Side-chain changes in a minibinder for a carrier domain

The target is a carrier domain-containing protein from Pseudomonadota, and the binder is a 92-residue minibinder. All structures here are modelled, so every effect on binding is a prediction rather than a measurement.

Target sequence: MSEIETIVRRHLAETAGKDAAAAAALPLDADLVYDLGLTSLDLIVLMSTVCESAGVPLTEFTEDDLAALRTARDIVGLLSSKAVT

Starting design: NSKLEKARELKAKTIRFYFRLFLRAYKRAQRMLAKKPEVTDEVIDEVVDSLYEDSLKDALEFAKENGIKDVKAVEENVQGVLDRLKERLKRQ

Structure prediction before any mutation:
Amino acid sequence: MSEIETIVRRHLAETAGKDAAAAAALPLDADLVYDLGLTSLDLIVLMSTVCESAGVPLTEFTEDDLAALRTARDIVGLLSSKAVT
Amino acid sequence: NSKLEKARELKAKTIRFYFRLFLRAYKRAQRMLAKKPEVTDEVIDEVVDSLYEDSLKDALEFAKENGIKDVKAVEENVQGVLDRLKERLKRQ
Repeated sequence: MSEIETIVRRHLAETAGKDAAAAAALPLDADLVYDLGLTSLDLIVLMSTVCESAGVPLTEFTEDDLAALRTARDIVGLLSSKAVT
Repeated sequence: NSKLEKARELKAKTIRFYFRLFLRAYKRAQRMLAKKPEVTDEVIDEVVDSLYEDSLKDALEFAKENGIKDVKAVEENVQGVLDRLKERLKRQ
């Protein structure tokens, strides 16, 4: 499991009100809104927080990048693409 | 199911709108803070608060265009976005 995936799982669990054991079990392919019940603000906070933890400036992303996110796997992929440059 | 598809599309559109609002506010606040001799928590609060009226105007236009009638919810969402912006800027 990558460091980026660990960061995303941790903050997703915190945003969803779950503990660390539940974080490991969270399905990466579940829809953040419809399956996990996150609001628009939850997603903004989640993205801002994971970017901070991963050391990726939020300004690296476009409106379209973030509007296209549906799952935690999308977040991991997006952050991973920037964290290695 | 058409009803579910339209509800899902409105949620995605709303997510895109508020993130677009957040990102624009973030970039604008960064430019304003770059002009300040000192960047304190109080200066960050003032800069971000100055963005409220334009941000609310944009959000109310979005709500009108999409049949969202709960004005209080829109105001709360805008303030919530700007509160998160303050937190982000203070941790930099």

The starting design, our first baseline, meets the target with two helices. Binder helix 1 runs from target V33 and Y34, across L43, I44 and L66, to L58 and T59, while helix 3 rests on target L41 and V45. Binder R20 and R91 form salt bridges with target E63 and E52, respectively.

1. Binder N77, in helix 3, only grazes target L41. Following N77→E, the complex shows improved predicted binding, and this mutant becomes the baseline. The glutamate hydrogen-bonds to target S40, probably because its longer side chain brings an acceptor within reach.

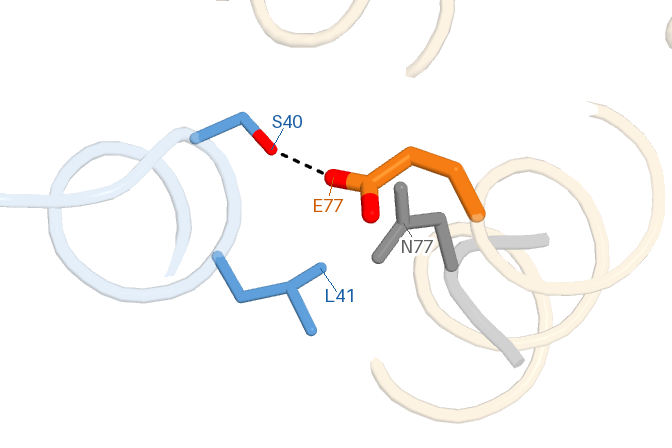
N77→E beside target S40 and L41, with the old side chain gray, the new one orange and target residues blue. Each close-up shows one of several predicted models, with close polar atoms joined by dashes; some don't hold up in repeat predictions, and the text doesn't count them.

2. I15→V shortens a helix 1 side chain lying against target V33, T39 and S40. Relative to the baseline, it makes an equivalent binder in the model and is not kept. Valine holds the same contacts and adds target L43, so the extra carbon seems dispensable.

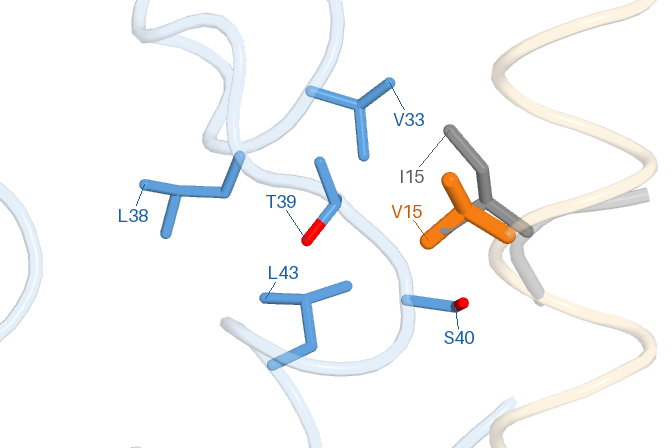
I15→V among target V33, L38, T39, S40 and L43.

3. Mutant R84→V replaces a helix 3 arginine resting on target V45. Predicted binding is preserved, and the baseline stands. Valine also meets V45, suggesting that this contact needs no charge.

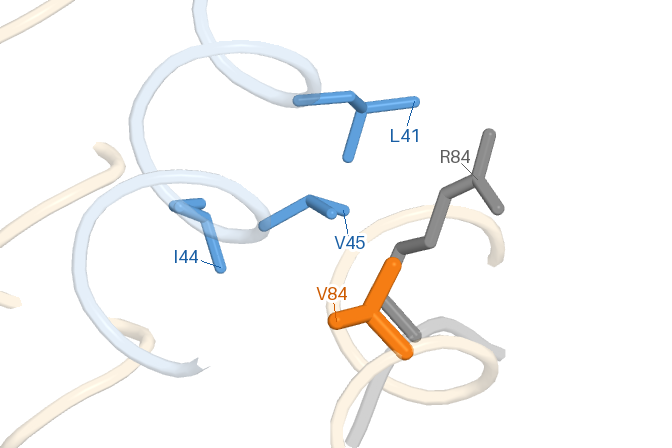
R84→V with target L41, I44 and V45.

4. Binder L23, in helix 1, nestles among target L58, T62, E63 and L66. Following L23→R, predicted binding is severely impaired, and leucine stays. The mutant cannot be placed reliably on the target, so its contacts are unknown. A long, charged side chain plausibly fits poorly between the target's leucines.

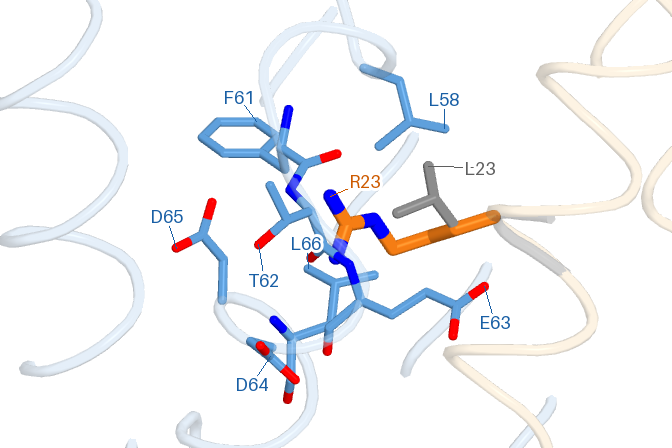
L23→R, overlaid on the baseline pose, with target L58 and F61 through L66.

5. R8→M changes a helix 1 residue that leans on target Y34. It makes a better predicted binder than the baseline and is carried forward. Methionine keeps the contact and may suit the aromatic ring better. Shedding a positive charge could also help, since binder R8 lies near target R70 in the starting design.

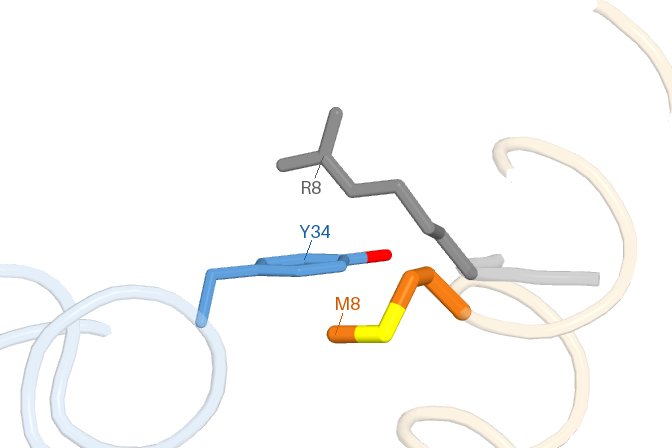
R8→M next to target Y34.

6. Mutant Y18→N replaces a helix 1 tyrosine that only brushes target S40 and I44. Computed binding is greatly diminished, and the change is dropped. Asparagine makes equally little contact, but the hydrogen bonds from binder E77 to target S40 and from binder K27 to the target F61 backbone disappear. The effect may be indirect, with a small polar residue supporting the binder's helices less well.

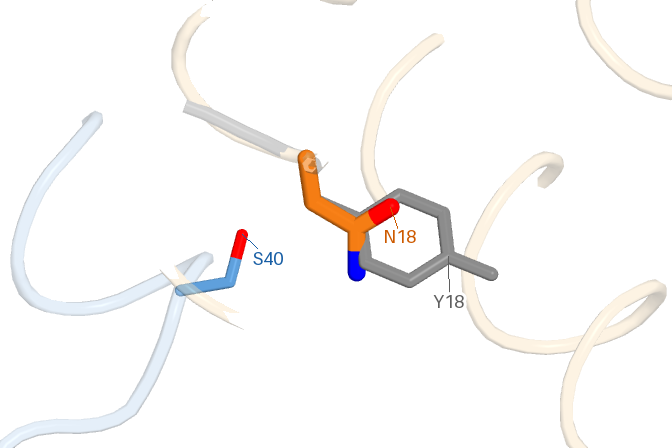
Y18→N near target S40.

7. Binder F19, in helix 1, contacts target L43, I44, M47, L66 and L69. Following F19→L, modelled binding improves, giving a new baseline. Leucine touches just I44 and L66 of that set, while binder L23 gains target L58 and F61. The smaller side chain probably lets its neighbours settle against this hydrophobic surface.

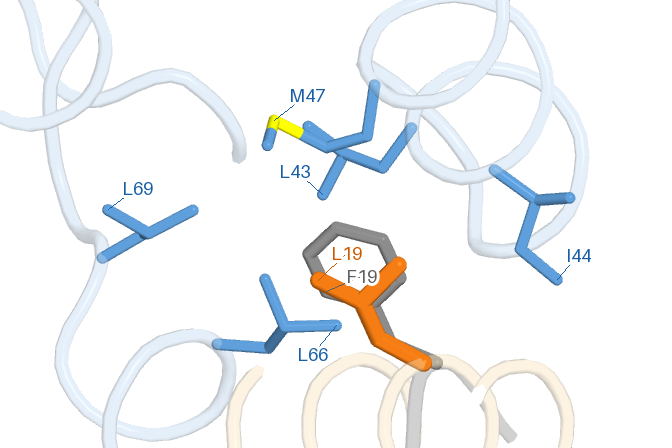
F19→L among target L43, I44, M47, L66 and L69.

8. Y26→D replaces a helix 1 ring covering target L58 and T59. Relative to the baseline, it makes a poorer predicted binder and is set aside. Aspartate scarcely reaches either residue, and a short, charged group is likely a poor cover for leucine.

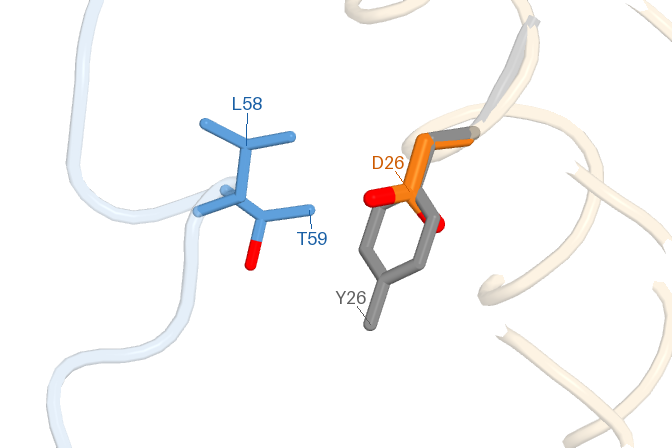
Y26→D beside target L58 and T59.

9. Mutant L23→A trims the binder leucine that now contacts target L58, F61, T62, E63 and L66. Predicted binding is sharply diminished, so the baseline holds. Alanine retains only a glancing contact with L66, and binder R20 loses its salt bridge to target E63. A methyl group seems too small to fill this site.

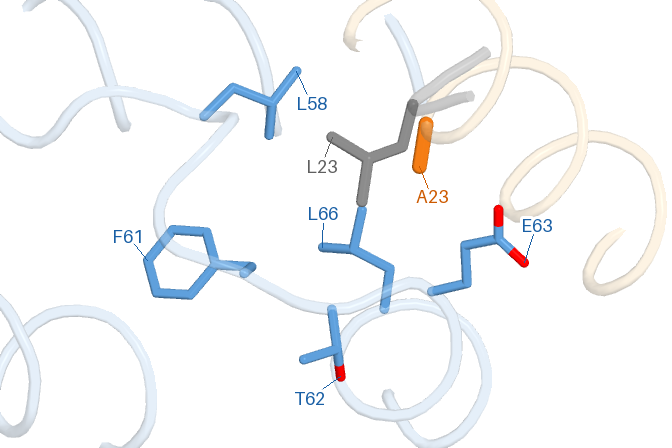
L23→A with target L58, F61, T62, E63 and L66.

10. Binder G80, in helix 3, makes marginal contact with target L41. Following G80→F, the complex shows impaired binding in the model, and glycine stays. The ring finds no lasting partner on the target, and binder R91 loses its hydrogen bond to target S48. The added bulk may disturb how the helices sit.

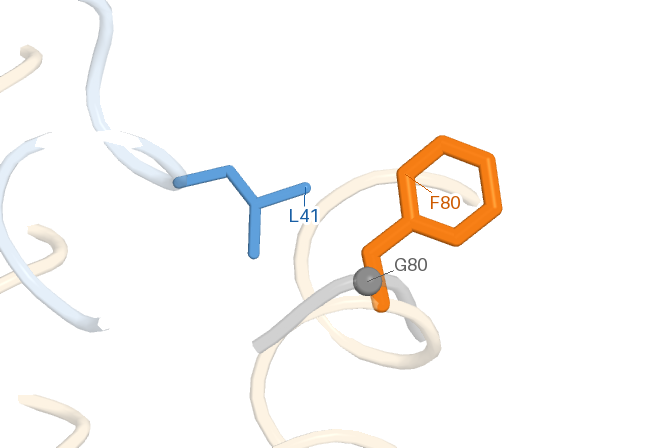
G80→F near target L41.

11. T14→N alters a helix 1 residue that hardly reaches target S40. The result is predicted to be an equivalent binder and is not adopted. Asparagine has no consistent target contact, which suggests a peripheral position.

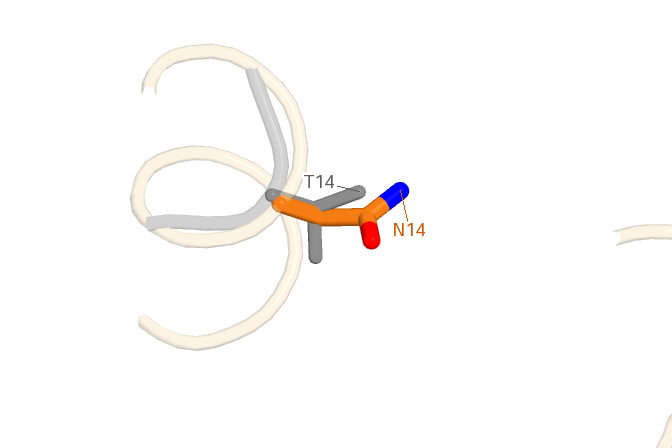
T14→N, with no target residue close enough to draw.

12. Mutant Y26→M exchanges the binder ring over target L58 and T59 for a flexible chain. Computed binding is preserved, and tyrosine remains. Unlike aspartate, methionine keeps both contacts, so nonpolar reach appears to matter more here than aromaticity.

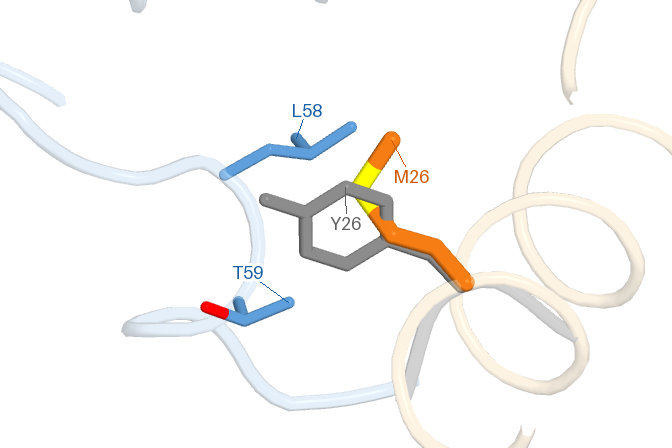
Y26→M beside target L58 and T59.

13. Binder L19 sits against target I44 and L66. Following L19→W, predicted binding is strongly impaired, and the change is discarded. Tryptophan spreads onto target M47, L58 and F61 through E63 and hydrogen-bonds to the F61 backbone, but the binder shifts, and its I15 leaves target V33 and T39. The large ring probably gains its contacts at the expense of the overall fit.

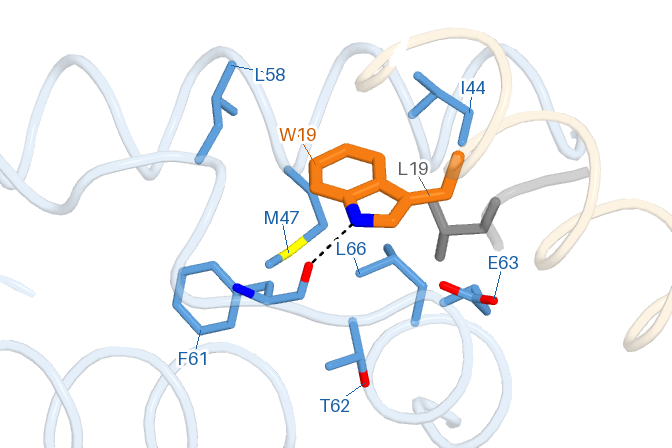
L19→W among target I44, M47, L58, F61, T62, E63 and L66.

14. R16→A shortens a helix 1 arginine touching target A67 and R70. Relative to the baseline, it makes a better binder in the model and is kept. Alanine still meets A67, and the likely benefit is relief of repulsion between the two arginines.

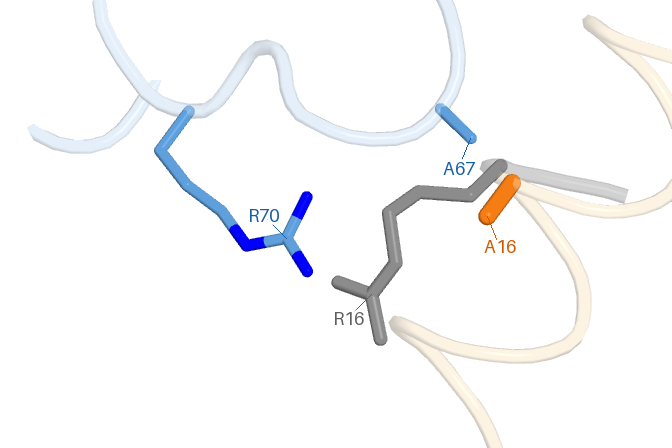
R16→A with target A67 and R70.

15. Mutant A12→D/R84→I/R88→V changes both contact helices. Beforehand, binder A12 skims target Y34, binder R84 rests on target V45, and binder R88 grazes target S48 and L58. Predicted binding is enhanced, and all three changes enter the baseline. The aspartate lies against target Y34, hydrogen-bonds to it and forms a salt bridge with target R70. The isoleucine covers target L41, I44 and V45, while the valine remains marginal. Both charge pairing and wider hydrophobic contact could contribute, but their shares cannot be separated.

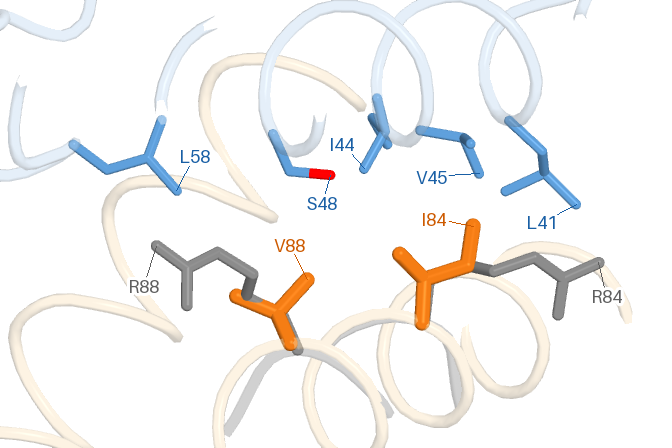
R84→I/R88→V with target L41, I44, V45, S48 and L58.

16. Binder V88 lies at the fringe of target S48 and L58. Following V88→L, modelled binding is essentially unchanged, and valine stays. Leucine reaches target S48 and E52, but nonpolar contact with these polar residues probably offers little.

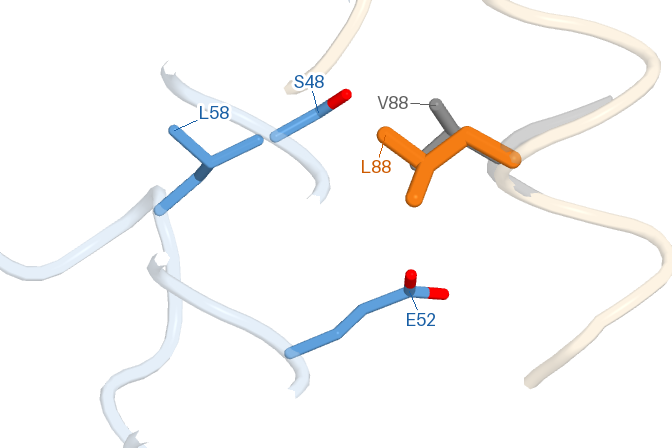
V88→L near target S48, E52 and L58.

17. K27→L replaces a helix 1 lysine that touches target T59 and hydrogen-bonds to the target F61 backbone. It makes an equivalent predicted binder, leaving the baseline in place. Leucine keeps the T59 contact without the hydrogen bond, so that bond appears dispensable.

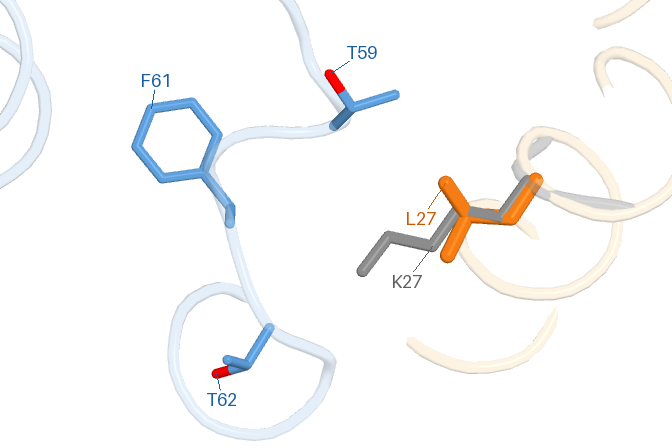
K27→L beside target T59, F61 and T62.

18. Mutant L19→K alters the binder leucine now lying on target L43, I44 and L66. Predicted binding is preserved, and leucine is retained. Lysine lies along target L43, L66 and A67 and hydrogen-bonds to the backbone of L66, A67 and L69. Its slender chain likely stands in for leucine, while backbone oxygens satisfy its charged tip.

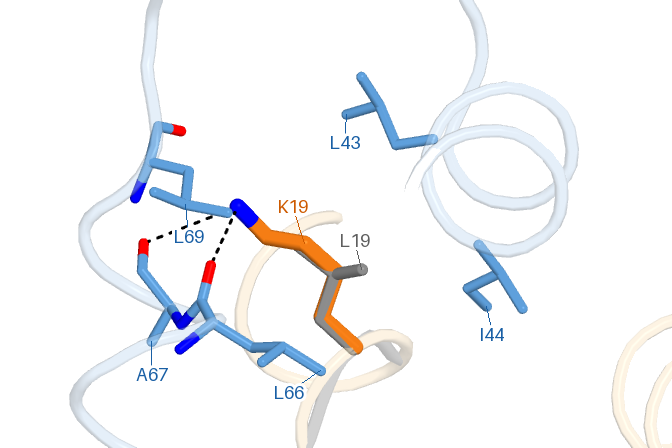
L19→K among target L43, I44, L66, A67 and L69.

19. Binder Y18 still only brushes target S40 and I44. Following Y18→V, computed binding is about the same, and tyrosine stays. Valine touches target S40, and binder E77 regains its hydrogen bond to that serine. Set beside the asparagine mutant, this suggests that position 18 needs hydrophobic character more than a ring.

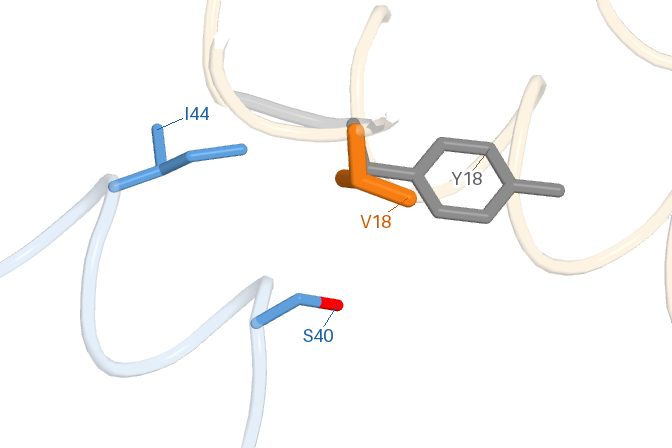
Y18→V near target S40 and I44.

The best design overall is mutant 15, which carries R8→M/A12→D/R16→A/F19→L/N77→E/R84→I/R88→V. It is predicted to bind far better than the start, and its interface is modelled with confidence.

Final design: NSKLEKAMELKDKTIAFYLRLFLRAYKRAQRMLAKKPEVTDEVIDEVVDSLYEDSLKDALEFAKENGIKDVKAVEEEVQGVLDILKEVLKRQ

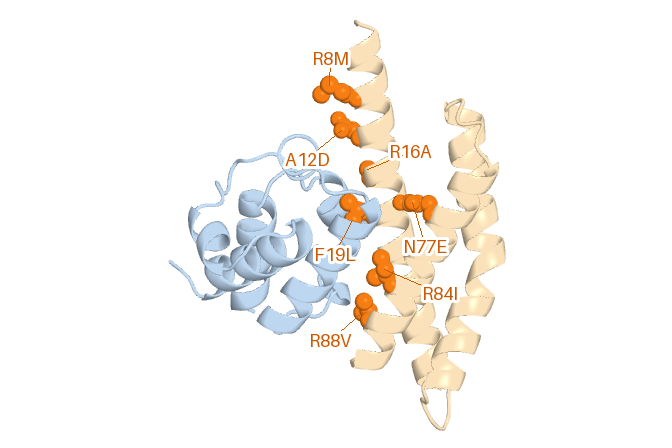
The whole final complex, with the target pale blue, the binder pale orange and side chains that differ from the start as orange spheres.

The predictions favor a binder whose helix 1 lays well-sized nonpolar side chains across target L43, I44, L58 and L66. Binder position 23 prefers leucine to either alanine or arginine. Position 19 does best with leucine, or a lysine that reaches the target backbone. Position 26 accepts tyrosine or methionine over target L58 and T59, and position 18 accepts tyrosine or valine, apparently in a supporting role.

Around this core, the models favor methionine at binder position 8 against target Y34, alanine at 16 near target R70, and glutamate at 77 beside target S40 and L41. Binder D12, paired with target R70, and binder I84, on target L41, I44 and V45, are supported only as a group with binder V88. Binder R20, R24 and R91 complement the target's acidic E63, D64 and E52, though no mutant tests them.

The predictions argue against arginine at binder position 16, aromatic bulk at 19 or 80, short polar side chains at 18 or 26, and a tiny or charged residue at 23.